Side-chain edits in an antibody Fv against a Streptomyces carrier domain

The target is a carrier domain-containing protein from Streptomyces, or possibly one domain of it: MSDQLTPGHALLLEFVDLPELLDGIGRDDDLTTAGLNSGDLIRLALAIEEQTGNPLDDDELTALHTVAGIDQVLTARSADVSEAA

The starting antibody Fv, with each chain numbered sequentially: VH: EVQLVESGGGLVQPGGSLRLSCAASGFTFSDYSMNWVRQAPGKGLEWVGEIDVLFLPPTTHYAESVKGRFTISRDDSKNSLYLQMNSLKTEDTAVYYCARDDLTLSGGRTRHHGLDPWGQGTTVTVSS VL: DIVMTQTPLSLSVTPGQPASISCKSSQSLEFRKRLQFLNWVLQKPGQSPQRLIYEASNRASGVPDRFSGSGSGTDFTLKISRVEAEDVGVYYCMQGISLPTFGQGTKLEIK

Computed backbone of the complex, before any changes:
Amino acid sequence: MSDQLTPGHALLLEFVDLPELLDGIGRDDDLTTAGLNSGDLIRLALAIEEQTGNPLDDDELTALHTVAGIDQVLTARSADVSEAA
Amino acid sequence: EVQLVESGGGLVQPGGSLRLSCAASGFTFSDYSMNWVRQAPGKGLEWVGEIDVLFLPPTTHYAESVKGRFTISRDDSKNSLYLQMNSLKTEDTAVYYCARDDLTLSGGRTRHHGLDPWGQGTTVTVSS
Amino acid sequence: DIVMTQTPLSLSVTPGQPASISCKSSQSLEFRKRLQFLNWVLQKPGQSPQRLIYEASNRASGVPDRFSGSGSGTDFTLKISRVEAEDVGVYYCMQGISLPTFGQGTKLEIK
């Protein structure tokens, strides 16, 4: 299987207090049951907002529960930025 | 006026159990994560744990010193926060405060933990 | 856990004189936007803790302007330009970047 990290997984690794909690995490696994704390999730939300320039809305905040959801938010926001080139 | 009032403190023997309550008023309780902080006699402040509503269902996190022995819960219909303390030790003797997390995630609001306001505290004494 | 270390642990100050309290964190409290997730909390004698400073340098509502906070990264300072009798109490720094942790406290007394 691929050892490459998705953008969402890589972003989590920058800010999570205990990176070993992400060992073997699946894309659809609930991050809150994996042991991430509220500080991890706050920092993740701030990082996404900084990278993309806009505050997260409630639907996007809900999506941050999984690596797949994080990737979806990052992808949607990246498409908007790519037009500015 | 935002208000937090703790109750349920008392004298308990080591190994015993006690349940603390925190009654909230003056704000929409269900919108806020809540914390317990304690202060042993003559000592500083020690964070005990949180019940976080950033994600649903709410999640809890605890200081290592109490993990496995303490359980935080809330009842939003009663505007109340609870701390169930089991297997109490003499080092759990303290004044226990509830505190509101002044954290918001919507629309340019504060995005870090900040405790405001605090309740008046309730005293727990664990002694033989 | 992020360890918060305060110095000094005790101060005796003549009224009208300045006071300064240092807080050092074991990890940076700065997040990408140059925000500093450091709070100062005051506990006056016989009272509950109350927020004094947030984001390292912003005074909470009702806090006199003789209180000022500064610093970044891992090193932070609370200053009182002219100490008054009502300033007596224990000052705690607290980090808000992760799950909260507190410094040991600095007791301010009037001599």

All structures here are modeled, and every effect on binding is a prediction drawn from them, not a measurement.

The first step pairs heavy L105I in CDR-H3 with light L99Y in CDR-L3. Heavy Leu105 grazes target Leu56 and Leu61, and light Leu99 rests against target Asn37. The predicted effect is negative, so the starting design remains the incumbent, the best so far. No reliable pose emerges to show which edit is responsible.

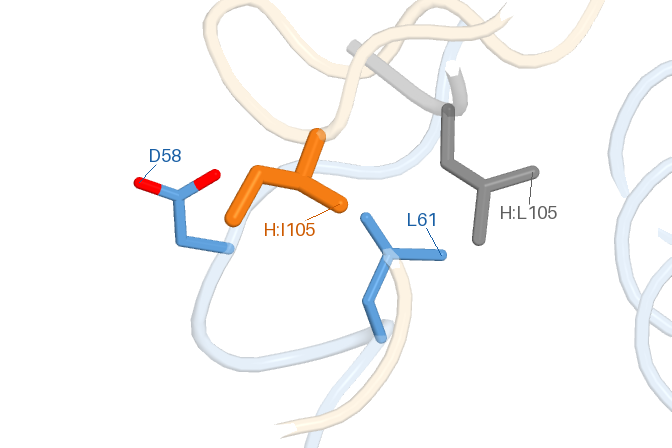
Heavy L105I near target Asp58 and Leu61, with the old side chain gray, the new one orange and target residues blue. Each close-up shows one of several predicted models, with close polar atoms joined by dashes; only those that persist from model to model count as bonds in the text.

The next step is light F31V alone. This CDR-L1 phenylalanine lies against target Phe15, Arg43, Leu46 and Ala47. Replacing it has a negative predicted effect, and the edit is dropped. The variant cannot be placed with confidence, but valine is probably too small to span the patch that the ring covers.

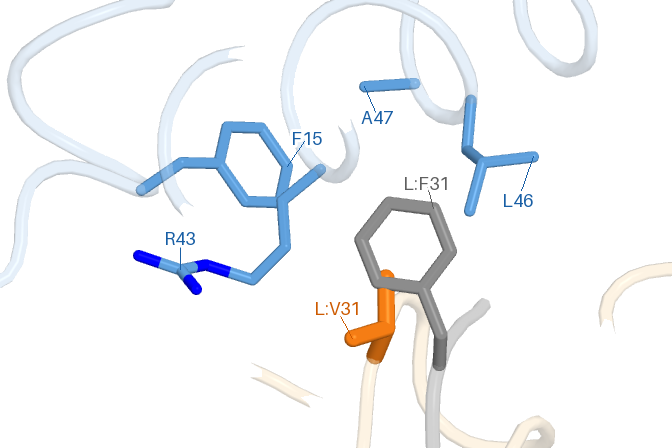
Light F31V with target Phe15, Arg43, Leu46 and Ala47.

Heavy S106H changes a CDR-H3 serine with no lasting contact, while light L99I changes the leucine on target Asn37. The predicted effect is neutral, and neither edit is kept. The histidine hydrogen-bonds to target Asp58, and the isoleucine stays on Asn37. The new bond may only repay the cost of displacing water.

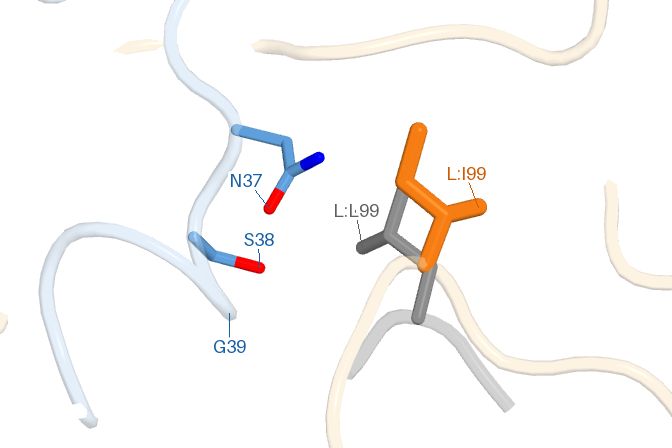
Light L99I with target Asn37, Ser38 and Gly39.

Light I97W alters a CDR-L3 residue that leans on target Arg43 and holds it through a backbone hydrogen bond. The predicted effect is positive, and this variant becomes the incumbent. Tryptophan keeps both interactions, and light Phe37 now reaches Arg43 too, although light Arg32 leaves target Phe15. A broad ring with a polar group plausibly suits arginine's flat, charged end better than isoleucine does.

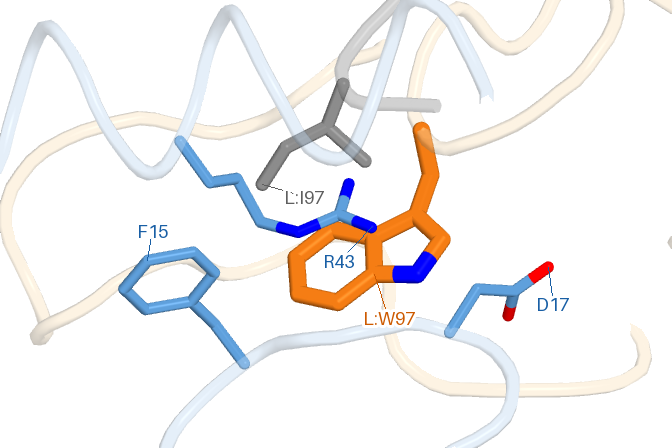
Light I97W with target Phe15, Asp17 and Arg43.

Heavy L54Y in CDR-H2 comes with light W97E. The leucine touches target Ile42, and the tryptophan covers target Arg43. Here the predicted effect is negative, and the incumbent stands. Tyrosine still meets Ile42 and glutamate forms a salt bridge with Arg43, but the tryptophan's packing and backbone bond disappear, and heavy Glu50 and Asp52 lose target Ser38. The charge pair apparently cannot offset these losses.

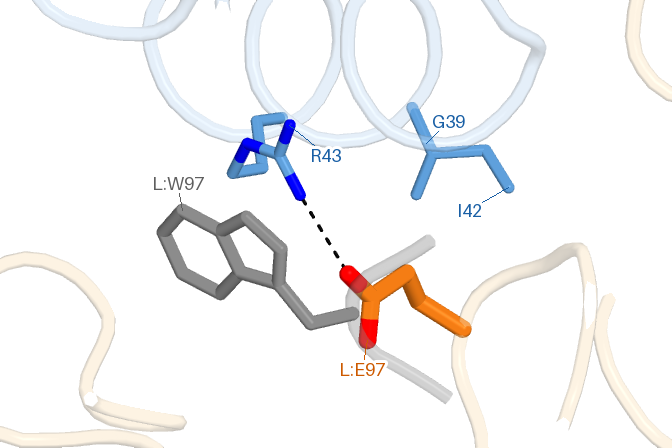
Light W97E with target Gly39, Ile42 and Arg43, the old binder laid onto the new pose.

Within CDR-L1, light Q27Y replaces a glutamine that skims target Asp17, and light F31I replaces the ring on target Phe15, Arg43, Leu46 and Ala47. The predicted effect is strongly negative, and both are discarded. There is no dependable pose, though the earlier valine result makes loss of the ring the likelier cause.

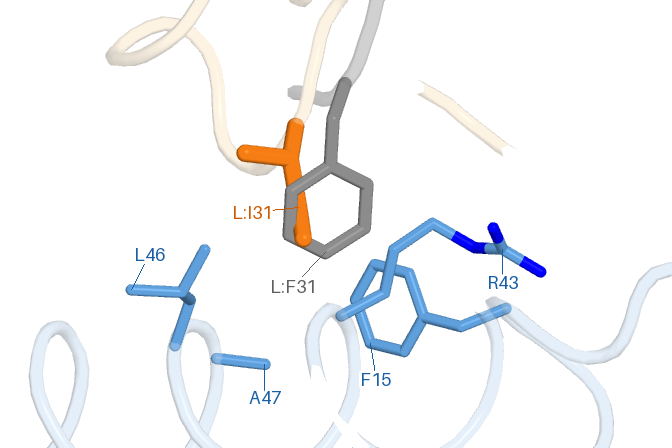
Light F31I with target Phe15, Arg43, Leu46 and Ala47.

Light F31W enlarges that same ring, while heavy L103V shortens a CDR-H3 leucine on target Ile42. The prediction is essentially unchanged, so the incumbent stays. Valine still reaches Ile42, and tryptophan retains the phenylalanine's partners while adding packing and a hydrogen bond with target Glu50. This suggests that light position 31 needs an aromatic ring but has some latitude in size.

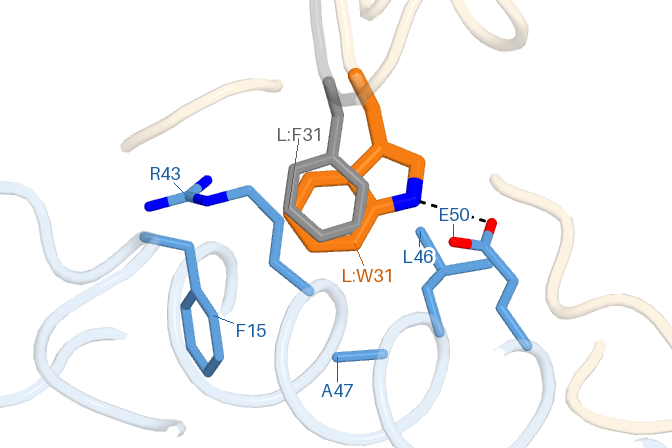
Light F31W with target Phe15, Arg43, Leu46, Ala47 and Glu50.

Heavy R109Q and T110R shift an arginine along CDR-H3. Heavy Arg109 lies against target Glu49, whereas heavy Thr110 has no regular partner. The pair is predicted to be neutral and is set aside. Glutamine loses the contact and the new arginine forms a salt bridge with Glu49, so one interaction may simply replace another.

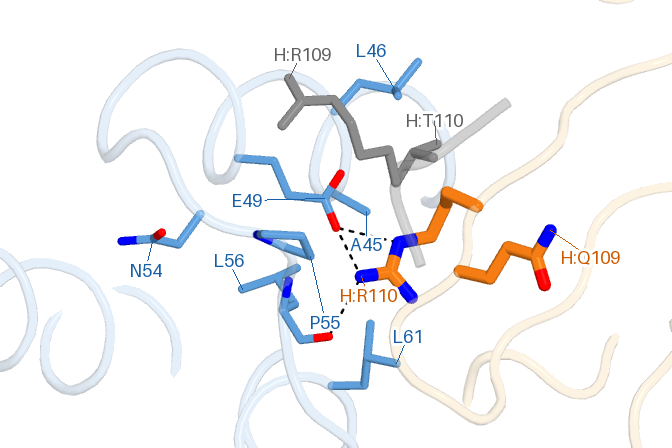
Heavy T110R and R109Q with target residues including Ala45, Leu46 and Glu49.

Heavy T110H changes that unengaged threonine, and light W97F changes the tryptophan on target Arg43. A negative predicted effect leaves the incumbent in place. Histidine finds no stable partner. Phenylalanine keeps the backbone bond and packing, but light Phe37 loses Arg43. Thinner coverage of this arginine may outweigh the contacts the heavy chain gains elsewhere, though neither edit is isolated.

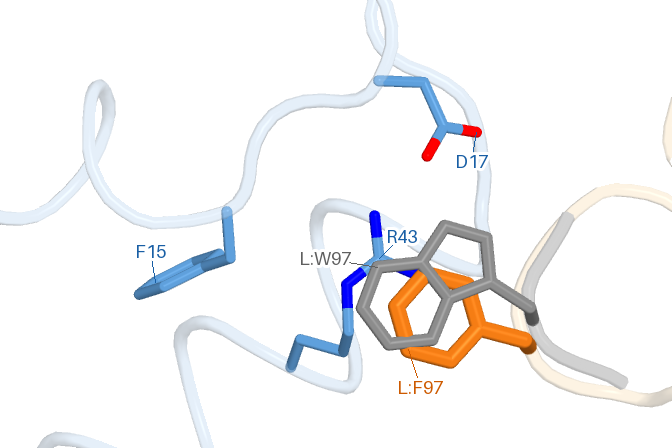
Light W97F with target Phe15, Asp17 and Arg43.

The following step combines heavy L54W and R109K, whose old residues touch target Ile42 and Glu49 respectively. Its predicted effect is negligible, and it is not carried forward. Tryptophan stays on Ile42, while lysine makes no persistent contact. Heavy position 54 seems to have room for bulk, and the arginine's contact appears dispensable.

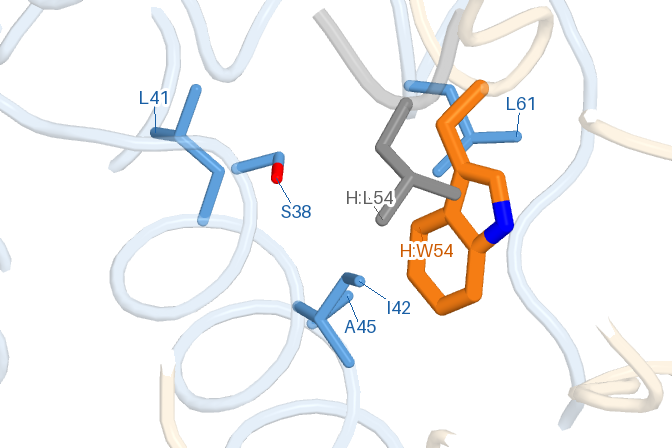
Heavy L54W with target Ser38, Leu41, Ile42, Ala45 and Leu61.

Heavy L54T shrinks the leucine on target Ile42, and light F37L removes a CDR-L1 ring from target Arg43. Together they have a negative predicted effect and are dropped. The new leucine still meets Arg43, but threonine loses Ile42 and only brushes target Leu61. Less nonpolar surface at either site could explain the result.

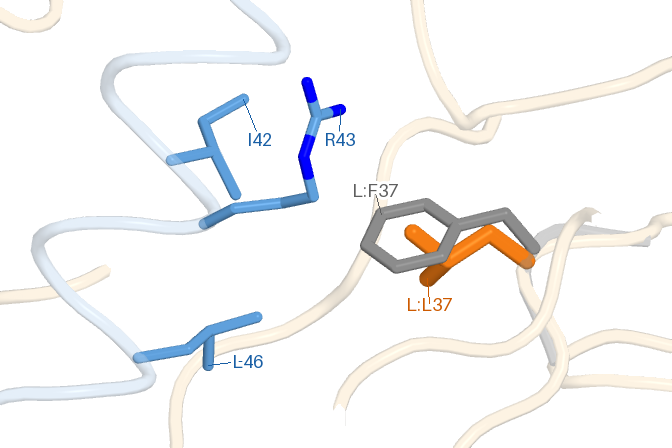
Light F37L with target Ile42, Arg43 and Leu46.

Light F37Y and W97F both alter rings lying against target Arg43. The predicted effect is negative, and the incumbent holds. Both new rings still touch Arg43 and the heavy chain even gains contacts, so the contacts do not explain the outcome. Phenylalanine at light position 97 has now appeared in two unfavorable pairs, which casts suspicion on it without proof.

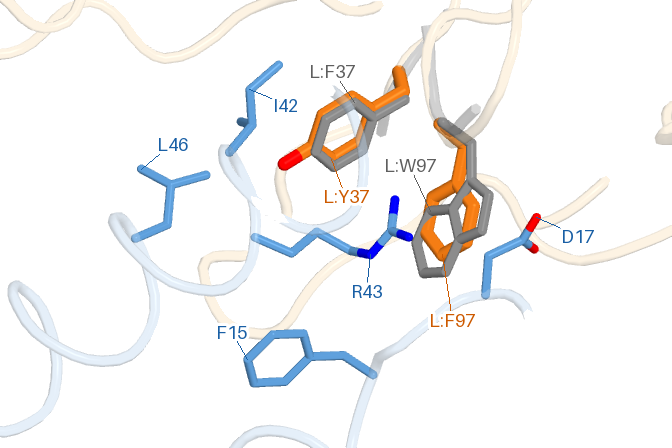
Light W97F and F37Y with target Phe15, Asp17, Ile42, Arg43 and Leu46.

Heavy D52F in CDR-H2 is paired with heavy L105I. The aspartate sits against target Ser38, and in this incumbent the leucine touches target Ala45 and Leu61. The predicted effect is positive, and both edits enter the incumbent. Phenylalanine spreads across target Ser38, Leu41 and Ile42, while nearby heavy Leu54, Phe55 and Thr59 gain contacts. Isoleucine only grazes target Glu49, Pro55 and Leu56. Trading a charge for a ring beside a largely nonpolar helix face is a plausible cause, but the edits are not tested separately.

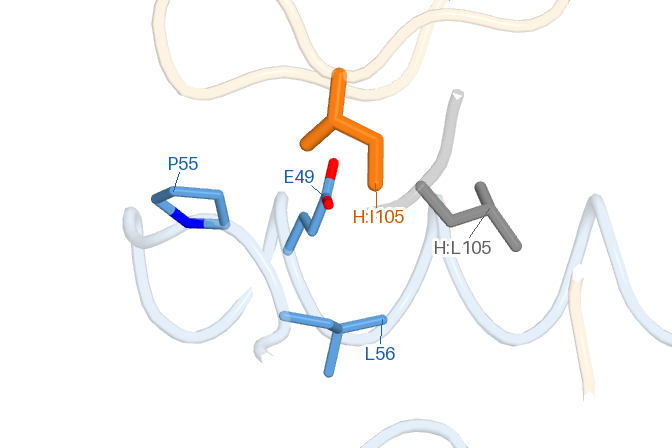
Heavy L105I with target Glu49, Pro55 and Leu56, the old binder laid onto the new pose.

Heavy E50K reverses the charge of a CDR-H2 residue hydrogen-bonded to target Ser38, and light R34N replaces a CDR-L1 arginine in a salt bridge with target Glu50. With a neutral predicted effect, neither is adopted. Lysine also bonds to Ser38, while asparagine has no steady partner. A serine hydroxyl can donate or accept a hydrogen bond, which may explain why either charge is tolerated.

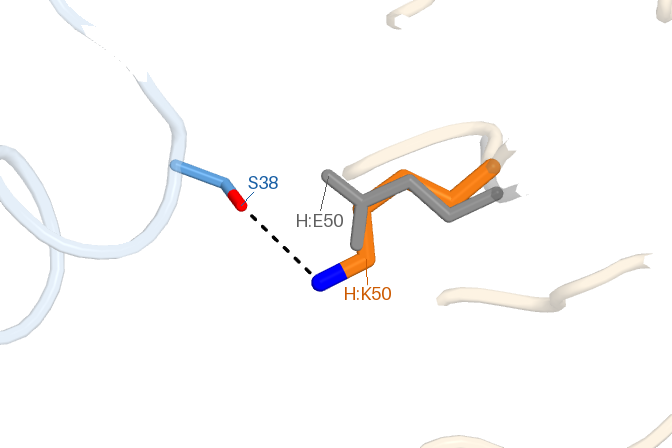
Heavy E50K with target Ser38.

Light W97Y is tried alone. At this point the tryptophan hydrogen-bonds to target Asp17, besides its packing and backbone bond with target Arg43. The predicted effect is neutral, and the incumbent keeps tryptophan. Tyrosine preserves the hold on Arg43 and exchanges the Asp17 bond for another to the arginine. Both rings carry a polar group, which may set them apart from phenylalanine.

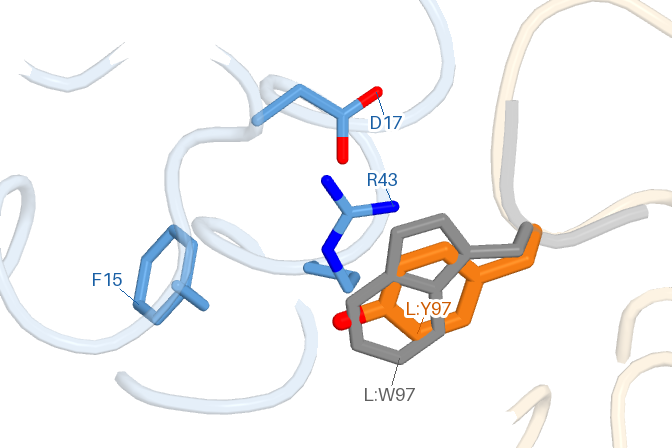
Light W97Y with target Phe15, Asp17 and Arg43.

Light W97Y is then combined with heavy H113R in CDR-H3. The tryptophan engages target Asp17 and Arg43, while the histidine has no consistent contact in the incumbent. This pair has a positive predicted effect and becomes the incumbent. Arginine hydrogen-bonds to target Ser38 and lies along target Ile42, and tyrosine keeps the packing and backbone bond with Arg43. Since tyrosine alone is neutral, the gain most likely comes from the arginine, whose long stem and polar tip can serve both neighbors.

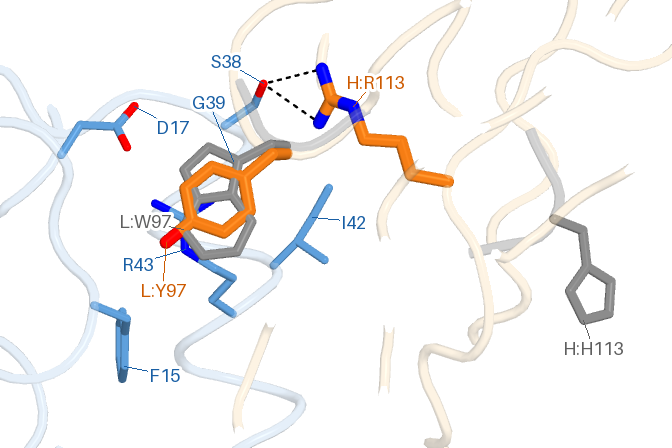
Light W97Y and heavy H113R with target residues including Ser38, Ile42 and Arg43.

Heavy H112L replaces a CDR-H3 histidine without a stable contact, and light L35Y replaces a CDR-L1 leucine that just reaches target Leu46. The predicted effect is positive, and both are kept. Each new side chain presses against Leu46, and heavy Ile105 settles onto target Ile42 and Ala45, while light Arg32 leaves target Ala47. Fuller burial of Leu46 is the likely reason, with the credit belonging to the pair.

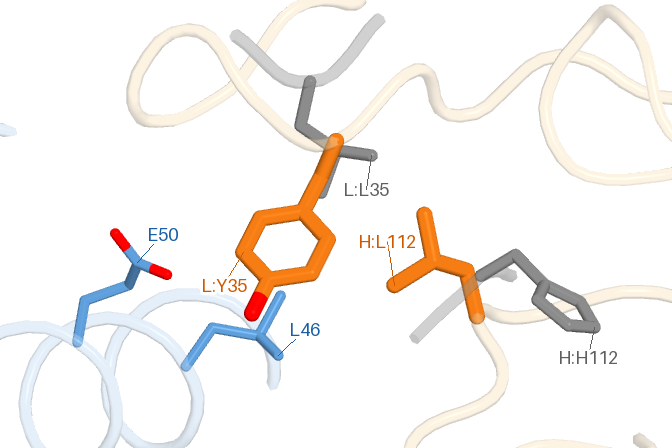
Light L35Y and heavy H112L with target Leu46 and Glu50.

This incumbent is the best of the series, with a confidently modeled interface and predicted binding far better than the start. It carries heavy D52F, L105I, H112L and H113R and light L35Y and I97Y: VH: EVQLVESGGGLVQPGGSLRLSCAASGFTFSDYSMNWVRQAPGKGLEWVGEIFVLFLPPTTHYAESVKGRFTISRDDSKNSLYLQMNSLKTEDTAVYYCARDDLTISGGRTRLRGLDPWGQGTTVTVSS VL: DIVMTQTPLSLSVTPGQPASISCKSSQSLEFRKRYQFLNWVLQKPGQSPQRLIYEASNRASGVPDRFSGSGSGTDFTLKISRVEAEDVGVYYCMQGYSLPTFGQGTKLEIK

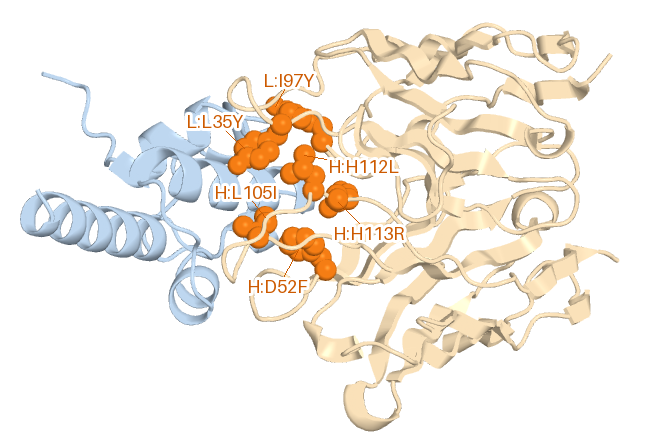
The whole final complex, with the target pale blue, the binder pale orange and side chains that differ from the start as orange spheres.

For this target, the predictions favor nonpolar and aromatic cover over the helix bearing Leu41, Ile42, Ala45 and Leu46. Heavy Phe52, Leu54, Phe55, Leu103, Ile105 and Leu112 supply it, along with light Tyr35 and Phe37. They also favor phenylalanine or tryptophan at light position 31, tryptophan or tyrosine at light position 97 against target Arg43, and arginine at heavy position 113 reaching target Ser38 and Ile42.

The predictions disfavor valine at light position 31 and, on the weaker evidence of paired edits, isoleucine there, glutamate or phenylalanine at light position 97, and shrinking heavy position 54 and light position 37 together. Adding, moving or removing polar contacts with target Glu49, Glu50 and Asp58 changes little in the pairs tried, so expected binding seems to depend more on close packing around the helix than on extra charge pairs.